User: The target is a cupin domain-containing protein from Pseudomonadota.

Target sequence: MVTFPPNGYTPAHRHPGSVNAVVLEGTVRSQMEGGPPTAYTVGQTWFEAPRALHMFAENPDPVHPAKLLATFVADTNCGPLMLPPDEN

Starting antibody Fv, numbered sequentially along each chain: VH: QVQLVQSGAEVKKPGASVKVSCRASGYTITESGISWVRQAPGQGLEWMGWIRPISGSTDYSQKLQGRVTMTTDTSTNTVYMELRTLQSDDTAVYYCARDGPGSIFTFTDDGMAVWGQGTTVTVSS VL: DVVMTQSPLSLPVTLGQPASISCRSSQSLVDIDGYTLLNWFQQGPGQSPRRLIYKVSNRDSGVPDRFSGSGSGTDFTLKISRVEAEDVGVYYCMQDLHSPYTFGGGTKVEIK

Model: Every structure and every effect on binding discussed here comes from computational prediction, not measurement.

User: The first trial is heavy G102T, in CDR-H3, where the glycine forms a backbone hydrogen bond with target Y9. What happens?

Model: The substitution is predicted to be tolerated, with no real change. Threonine keeps that bond and adds one to the backbone of target N7. There seems to be room for a side chain, but this one brings no net gain, so the starting design stays.

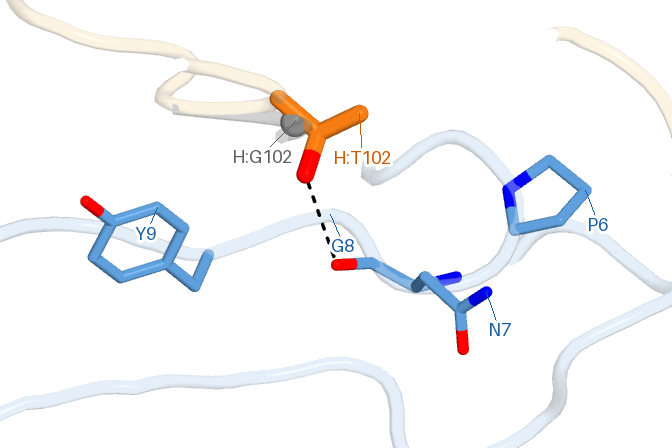
Heavy G102T beside target N7, G8 and Y9, with the old side chain gray, the new one orange and target residues blue. The close-ups each come from a single predicted structure, whose polar contacts are dashed; the description keeps to bonds found in a majority of the models.

User: What about heavy I54S? That CDR-H2 isoleucine packs against target F56.

Model: Predicted affinity holds steady. The serine lies against target P11 and A12 instead. Heavy T30, E31 and F107 pick up contacts, while heavy W50 leaves target N7 and heavy S55 loses its hydrogen bond to target E58. Gains and losses may cancel, and I54 is retained.

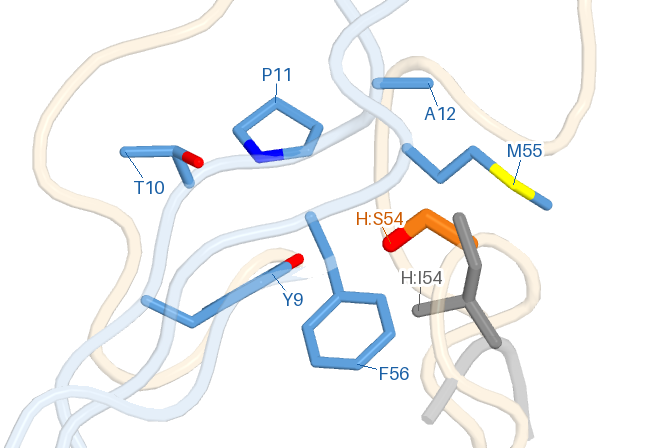
Heavy I54S with target P11, A12, M55 and F56.

User: Next is heavy R52Q/S57E/G102E. R52 forms a salt bridge with target E58, rests on Y9 and hydrogen-bonds to the N7 backbone. S57 hydrogen-bonds to target R29 and E58, and G102 to the Y9 backbone.

Model: The predicted effect is strongly negative, and the set is dropped. The complex cannot be placed reliably, so there are no new contacts to read. Removing the positive partner of target E58 while putting a negative charge beside it is a plausible cause, though no single substitution can be blamed.

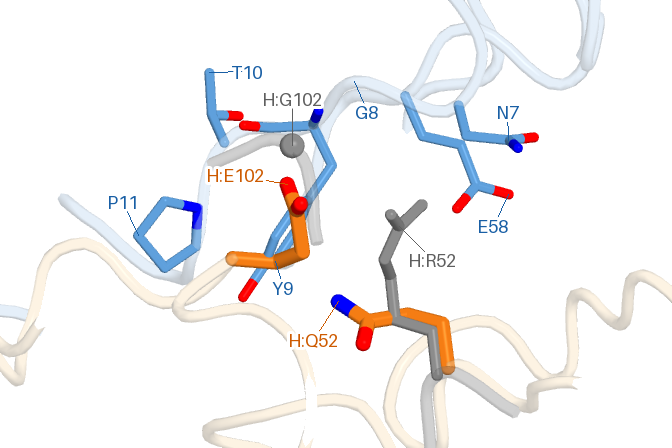
Heavy R52Q and G102E laid onto the earlier design's pose, near target N7, Y9 and E58.

User: How does light I32V/D33L fare? In CDR-L1, I32 touches target P65, and D33 has no steady contact.

Model: Predicted affinity rises, making this the best design so far. Light V32 keeps target P65 and also reaches T3 and P5, and light L33 packs on T3 and P5 too. Heavy F105 gives up target P11. This proline-rich patch probably suits leucine better than a charged aspartate, although the two substitutions are not tested separately.

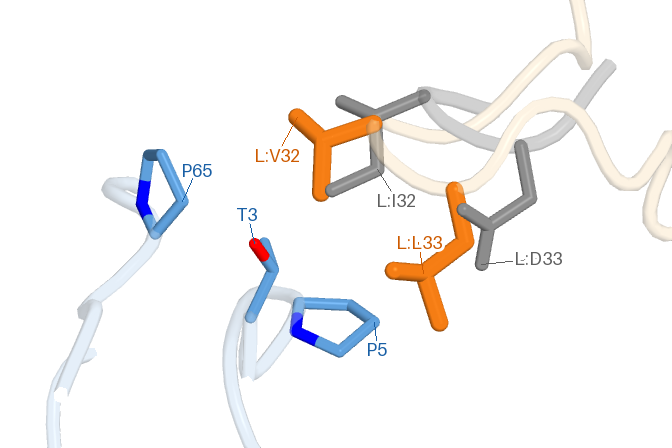
Light I32V and D33L with target T3, P5 and P65.

User: On that design, what does heavy G33D/I34V/G102L do? G33 and I34, in CDR-H1, have no steady contact, and G102 now only grazes target G8 and Y9.

Model: The predicted effect is neutral, and nothing is carried forward. Heavy D33 meets target Y9, L102 packs on N7 and G8, and V34 stays clear. Heavy I104 gains target V2, P101 shifts from N7 to Y9, and S103 loses Y9 and P11. It looks like an even trade of contacts.

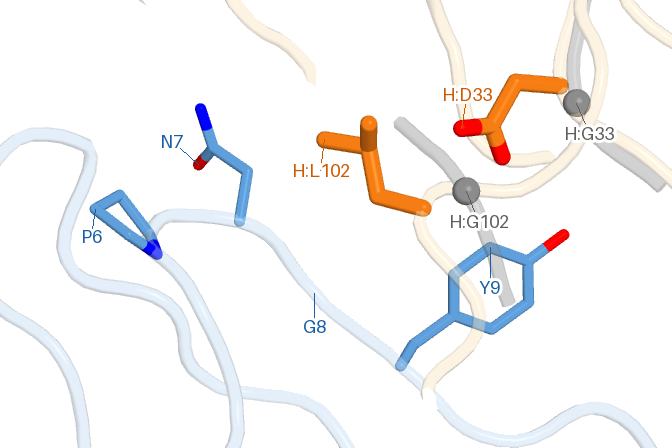
Heavy G102L and G33D with target N7, G8 and Y9.

User: And heavy G102L with light L97A? The glycine is the one brushing target G8 and Y9, and L97 in CDR-L3 has no lasting contact.

Model: The pair is predicted to be tolerated, without improving on the best design so far. Heavy L102 packs on target N7 and Y9 and bonds to the Y9 backbone, while light A97 makes no steady contact. Heavy P101 loses target N7 and S103 loses P11, which may offset what the leucine adds.

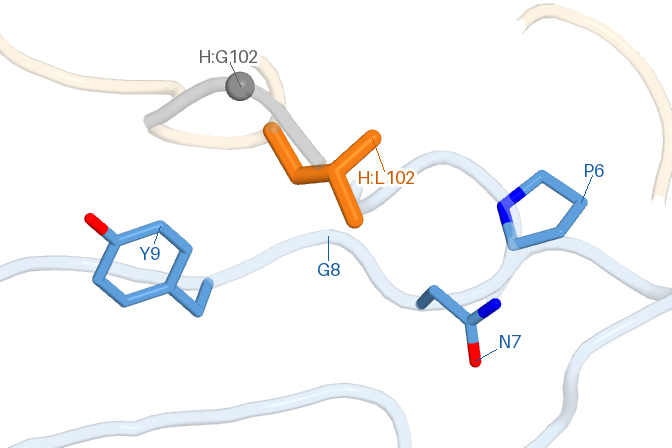
Heavy G102L with target N7, G8 and Y9.

User: What about heavy I34V/G102L, again starting from an isoleucine off the interface and a glycine at its edge?

Model: Predicted affinity falls, so the pair is discarded. Here L102 only skims target G8 and Y9, and V34 still has no steady contact. The same pair was neutral when G33D came with it, which suggests that heavy D33 helps in this setting, perhaps by helping to seat the leucine.

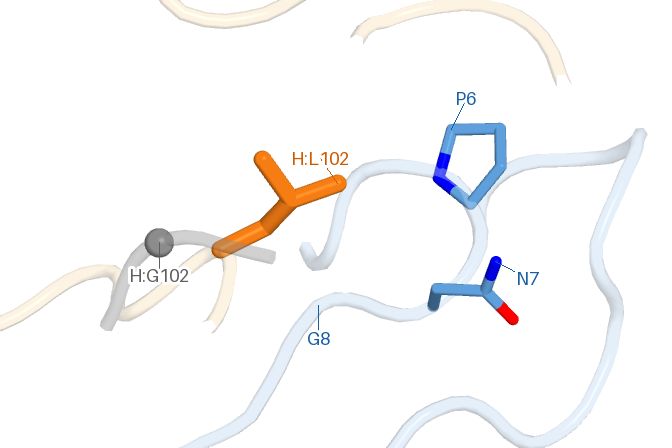
Heavy G102L with target P6, N7 and G8.

User: The next trial is heavy G33D/G102L/T106P. G33 and the CDR-H3 residue T106 have no steady contact, and G102 has its faint one with target G8 and Y9.

Model: This combination is predicted to be advantageous and becomes the best design so far. Heavy D33 and L102 both pack on target Y9, and L102 also lies against N7 and bonds to the Y9 backbone. Heavy F105 regains target P11, while heavy D59 and P101 let go of N7, and S103 of P11.

P106 makes no steady contact, but proline restricts the backbone and might hold the loop in a useful shape. That remains an inference, since the neutral G33D/I34V/G102L variant differs at both heavy 34 and 106.

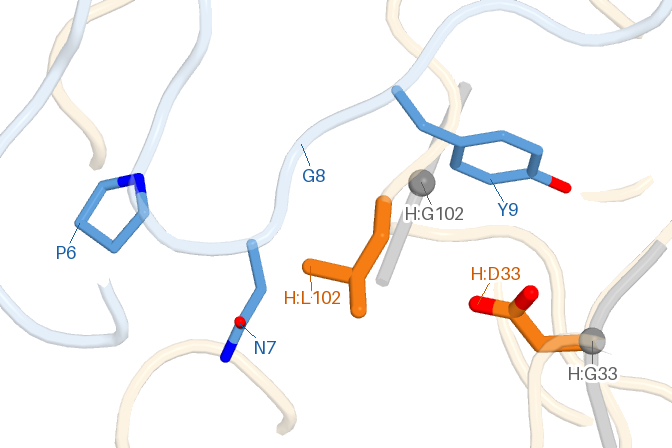
Heavy G102L and G33D with target P6, N7, G8 and Y9.

User: Does light D60S matter? That CDR-L2 aspartate has no steady contact.

Model: Predicted affinity is essentially unchanged. The serine does not engage the target either, so the position probably has little bearing on the interface. D60 stays.

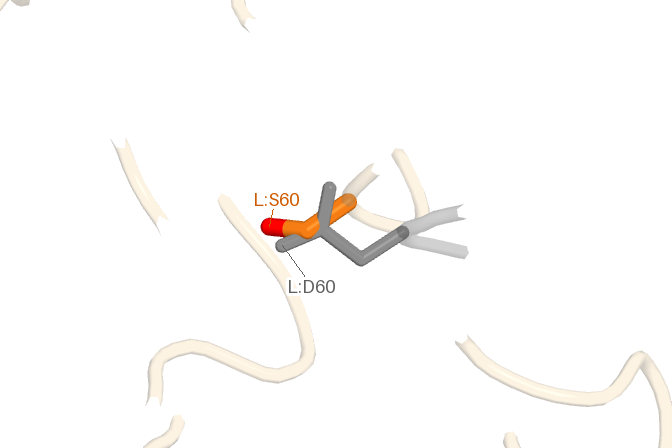
Light D60S, with no target residue close enough to draw.

User: What follows from heavy S55D with light L33Q? S55 sits against target F56 and hydrogen-bonds to E58, and L33 packs on target T3 and P5.

Model: They are predicted to be severely damaging and are not kept. No dependable binding arrangement emerges. Aspartate would replace a hydroxyl donor with a charge that repels target E58, and glutamine would make the contact with P5 more polar. Either or both could be responsible.

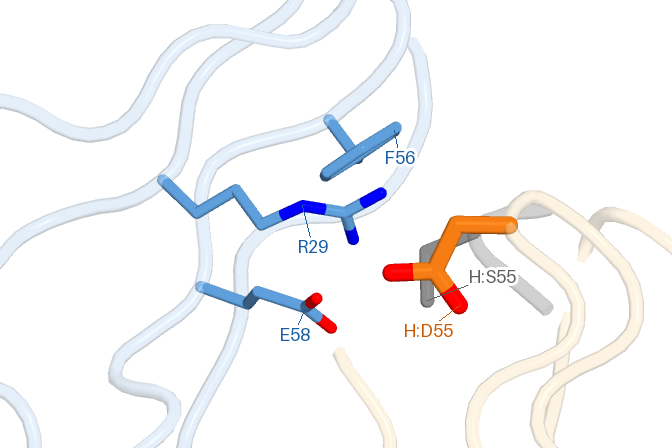
Heavy S55D laid onto the earlier design's pose, near target R29, F56 and E58.

User: Then comes heavy S57D/F107Y. S57 hydrogen-bonds to target E58, and F107 in CDR-H3 has no steady contact.

Model: Predicted affinity falls sharply, so both are dropped. Again the position of the antibody is too uncertain to describe contacts. As with S57E and S55D, an acid is introduced next to target E58, making repulsion a likely explanation, though a contribution from F107Y cannot be excluded.

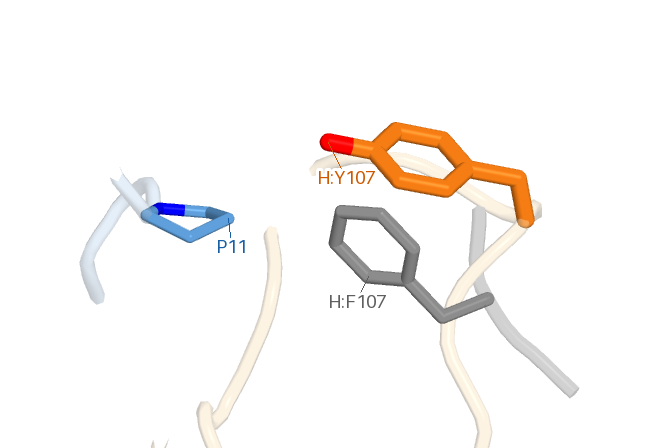
Heavy F107Y near target P11.

User: How about heavy I104F alone? The CDR-H3 isoleucine packs on target F4, P5 and T10 and forms a backbone hydrogen bond with Y9.

Model: The predicted effect is negative, and I104 stays. Phenylalanine holds none of those contacts steadily. Heavy L102 also loses target N7 and S103 loses Y9, although heavy D59 and P101 pick up those respective residues. The rigid ring is probably too bulky for a site that fits a branched aliphatic side chain.

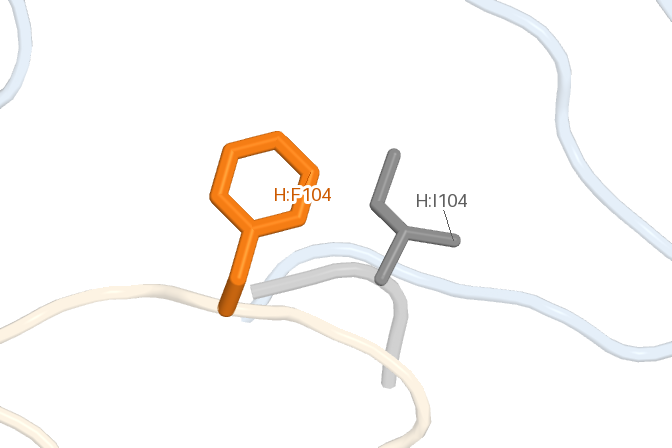
Heavy I104F with the old binder laid onto the new pose and no target residue close enough to draw.

User: And heavy P101S? This CDR-H3 proline currently has no steady contact.

Model: The predicted effect is positive, giving a new best design so far. Serine does not engage the target either, and heavy I104 loses target P5, so the contacts do not explain the gain. Freeing the backbone next to L102 may let the loop settle more comfortably.

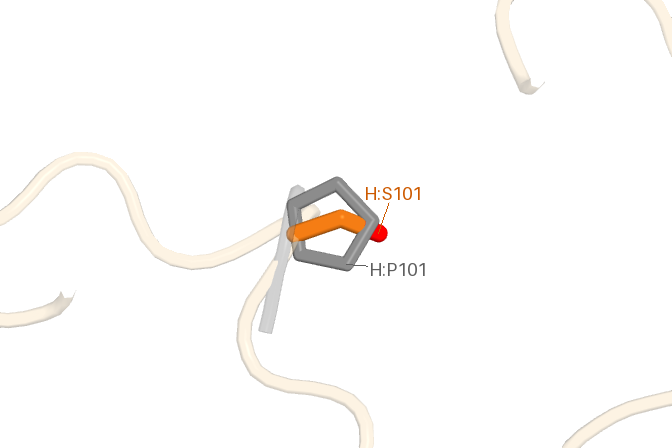
Heavy P101S, with no target residue close enough to draw.

User: What does heavy I34V with light L97A do to that design? Neither residue has a lasting contact.

Model: It is predicted to be tolerated, with no advantage, and is not adopted. Both smaller side chains remain off the target, and heavy I104 recovers target P5. Trimming these positions seems to matter little in this background.

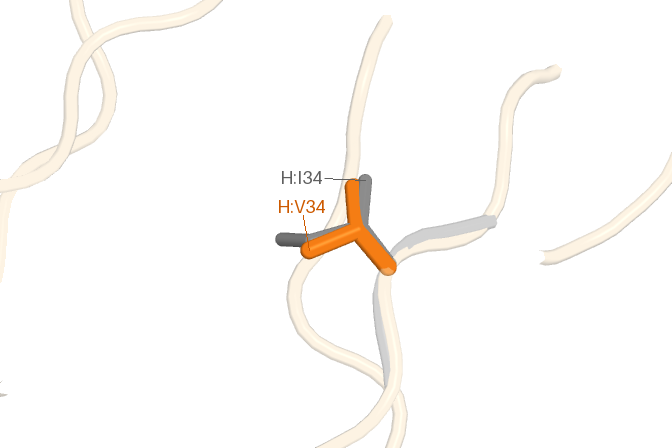
Heavy I34V, with no target residue close enough to draw.

User: What about heavy S55A/S57I with light L33Y? Both serines hydrogen-bond to target E58, S55 also touches F56, and L33 rests on target T3 and P5.

Model: Predicted affinity falls a long way, and the set is rejected. Heavy A55 still packs on target F56 and I57 just grazes E58, but neither side chain can donate a hydrogen bond. Light Y33 packs on target T3 and bonds to its backbone but loses P5. Light V32 trades target P65 for T3, and heavy I104 regains P5. Depriving E58 of its hydroxyl partners is a likely cost, though the light-chain change may share the blame.

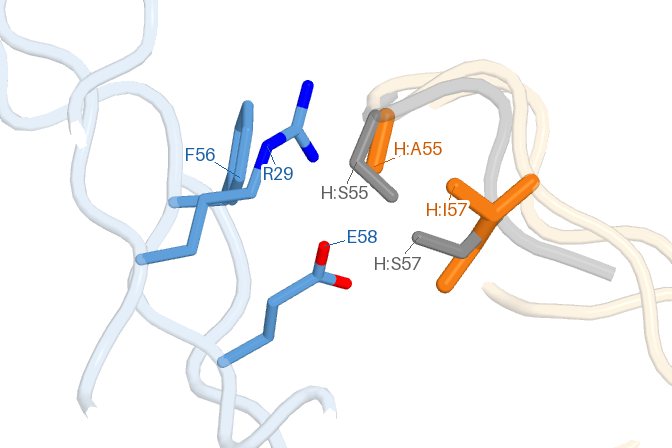
Heavy S55A and S57I with target R29, F56 and E58.

User: Which design is best overall, and what does this target want from a binder?

Model: The best carries heavy G33D/P101S/G102L/T106P and light I32V/D33L. Its predicted affinity is far higher than at the start, and its interface is modelled with confidence.

Final sequence: VH: QVQLVQSGAEVKKPGASVKVSCRASGYTITESDISWVRQAPGQGLEWMGWIRPISGSTDYSQKLQGRVTMTTDTSTNTVYMELRTLQSDDTAVYYCARDGSLSIFPFTDDGMAVWGQGTTVTVSS VL: DVVMTQSPLSLPVTLGQPASISCRSSQSLVDVLGYTLLNWFQQGPGQSPRRLIYKVSNRDSGVPDRFSGSGSGTDFTLKISRVEAEDVGVYYCMQDLHSPYTFGGGTKVEIK

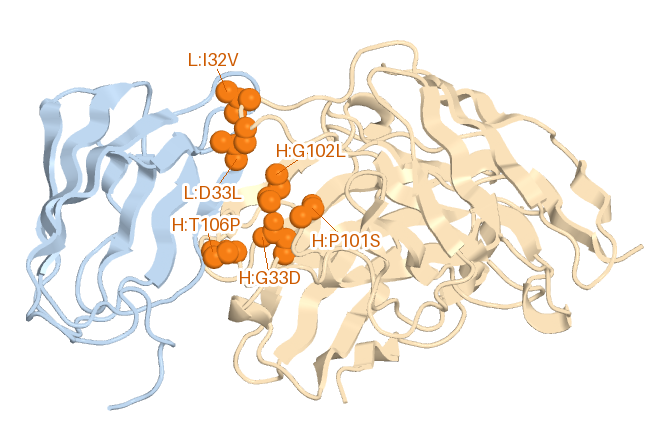
The final complex, with the target pale blue, the binder pale orange and side chains that differ from the start as orange spheres.

The predictions favor surrounding target E58 with a positive charge and hydroxyl donors, supplied by heavy R52, S55 and S57. Nearby, heavy I54 packs on target M55 and F56, though serine is tolerated there.

Along target N7 to T10, they favor backbone hydrogen bonds from heavy L102 and I104 to Y9. Heavy D33, R52, L102 and S103 pack around that tyrosine, and heavy W50 covers N7. Heavy 104 prefers isoleucine against target F4 and T10, and the ring of heavy F105 spans T10, P11, H13 and M82. Leucine at heavy 102 belongs with D33 and P106, and serine is preferred to proline at heavy 101. Aliphatic residues at light 32 and 33 suit the patch formed by target T3, P5 and P65.

The predictions argue against phenylalanine at heavy 104 and, with the caution that these changes came in combinations, against losing heavy R52 or putting acidic or nonpolar side chains at heavy 55 and 57.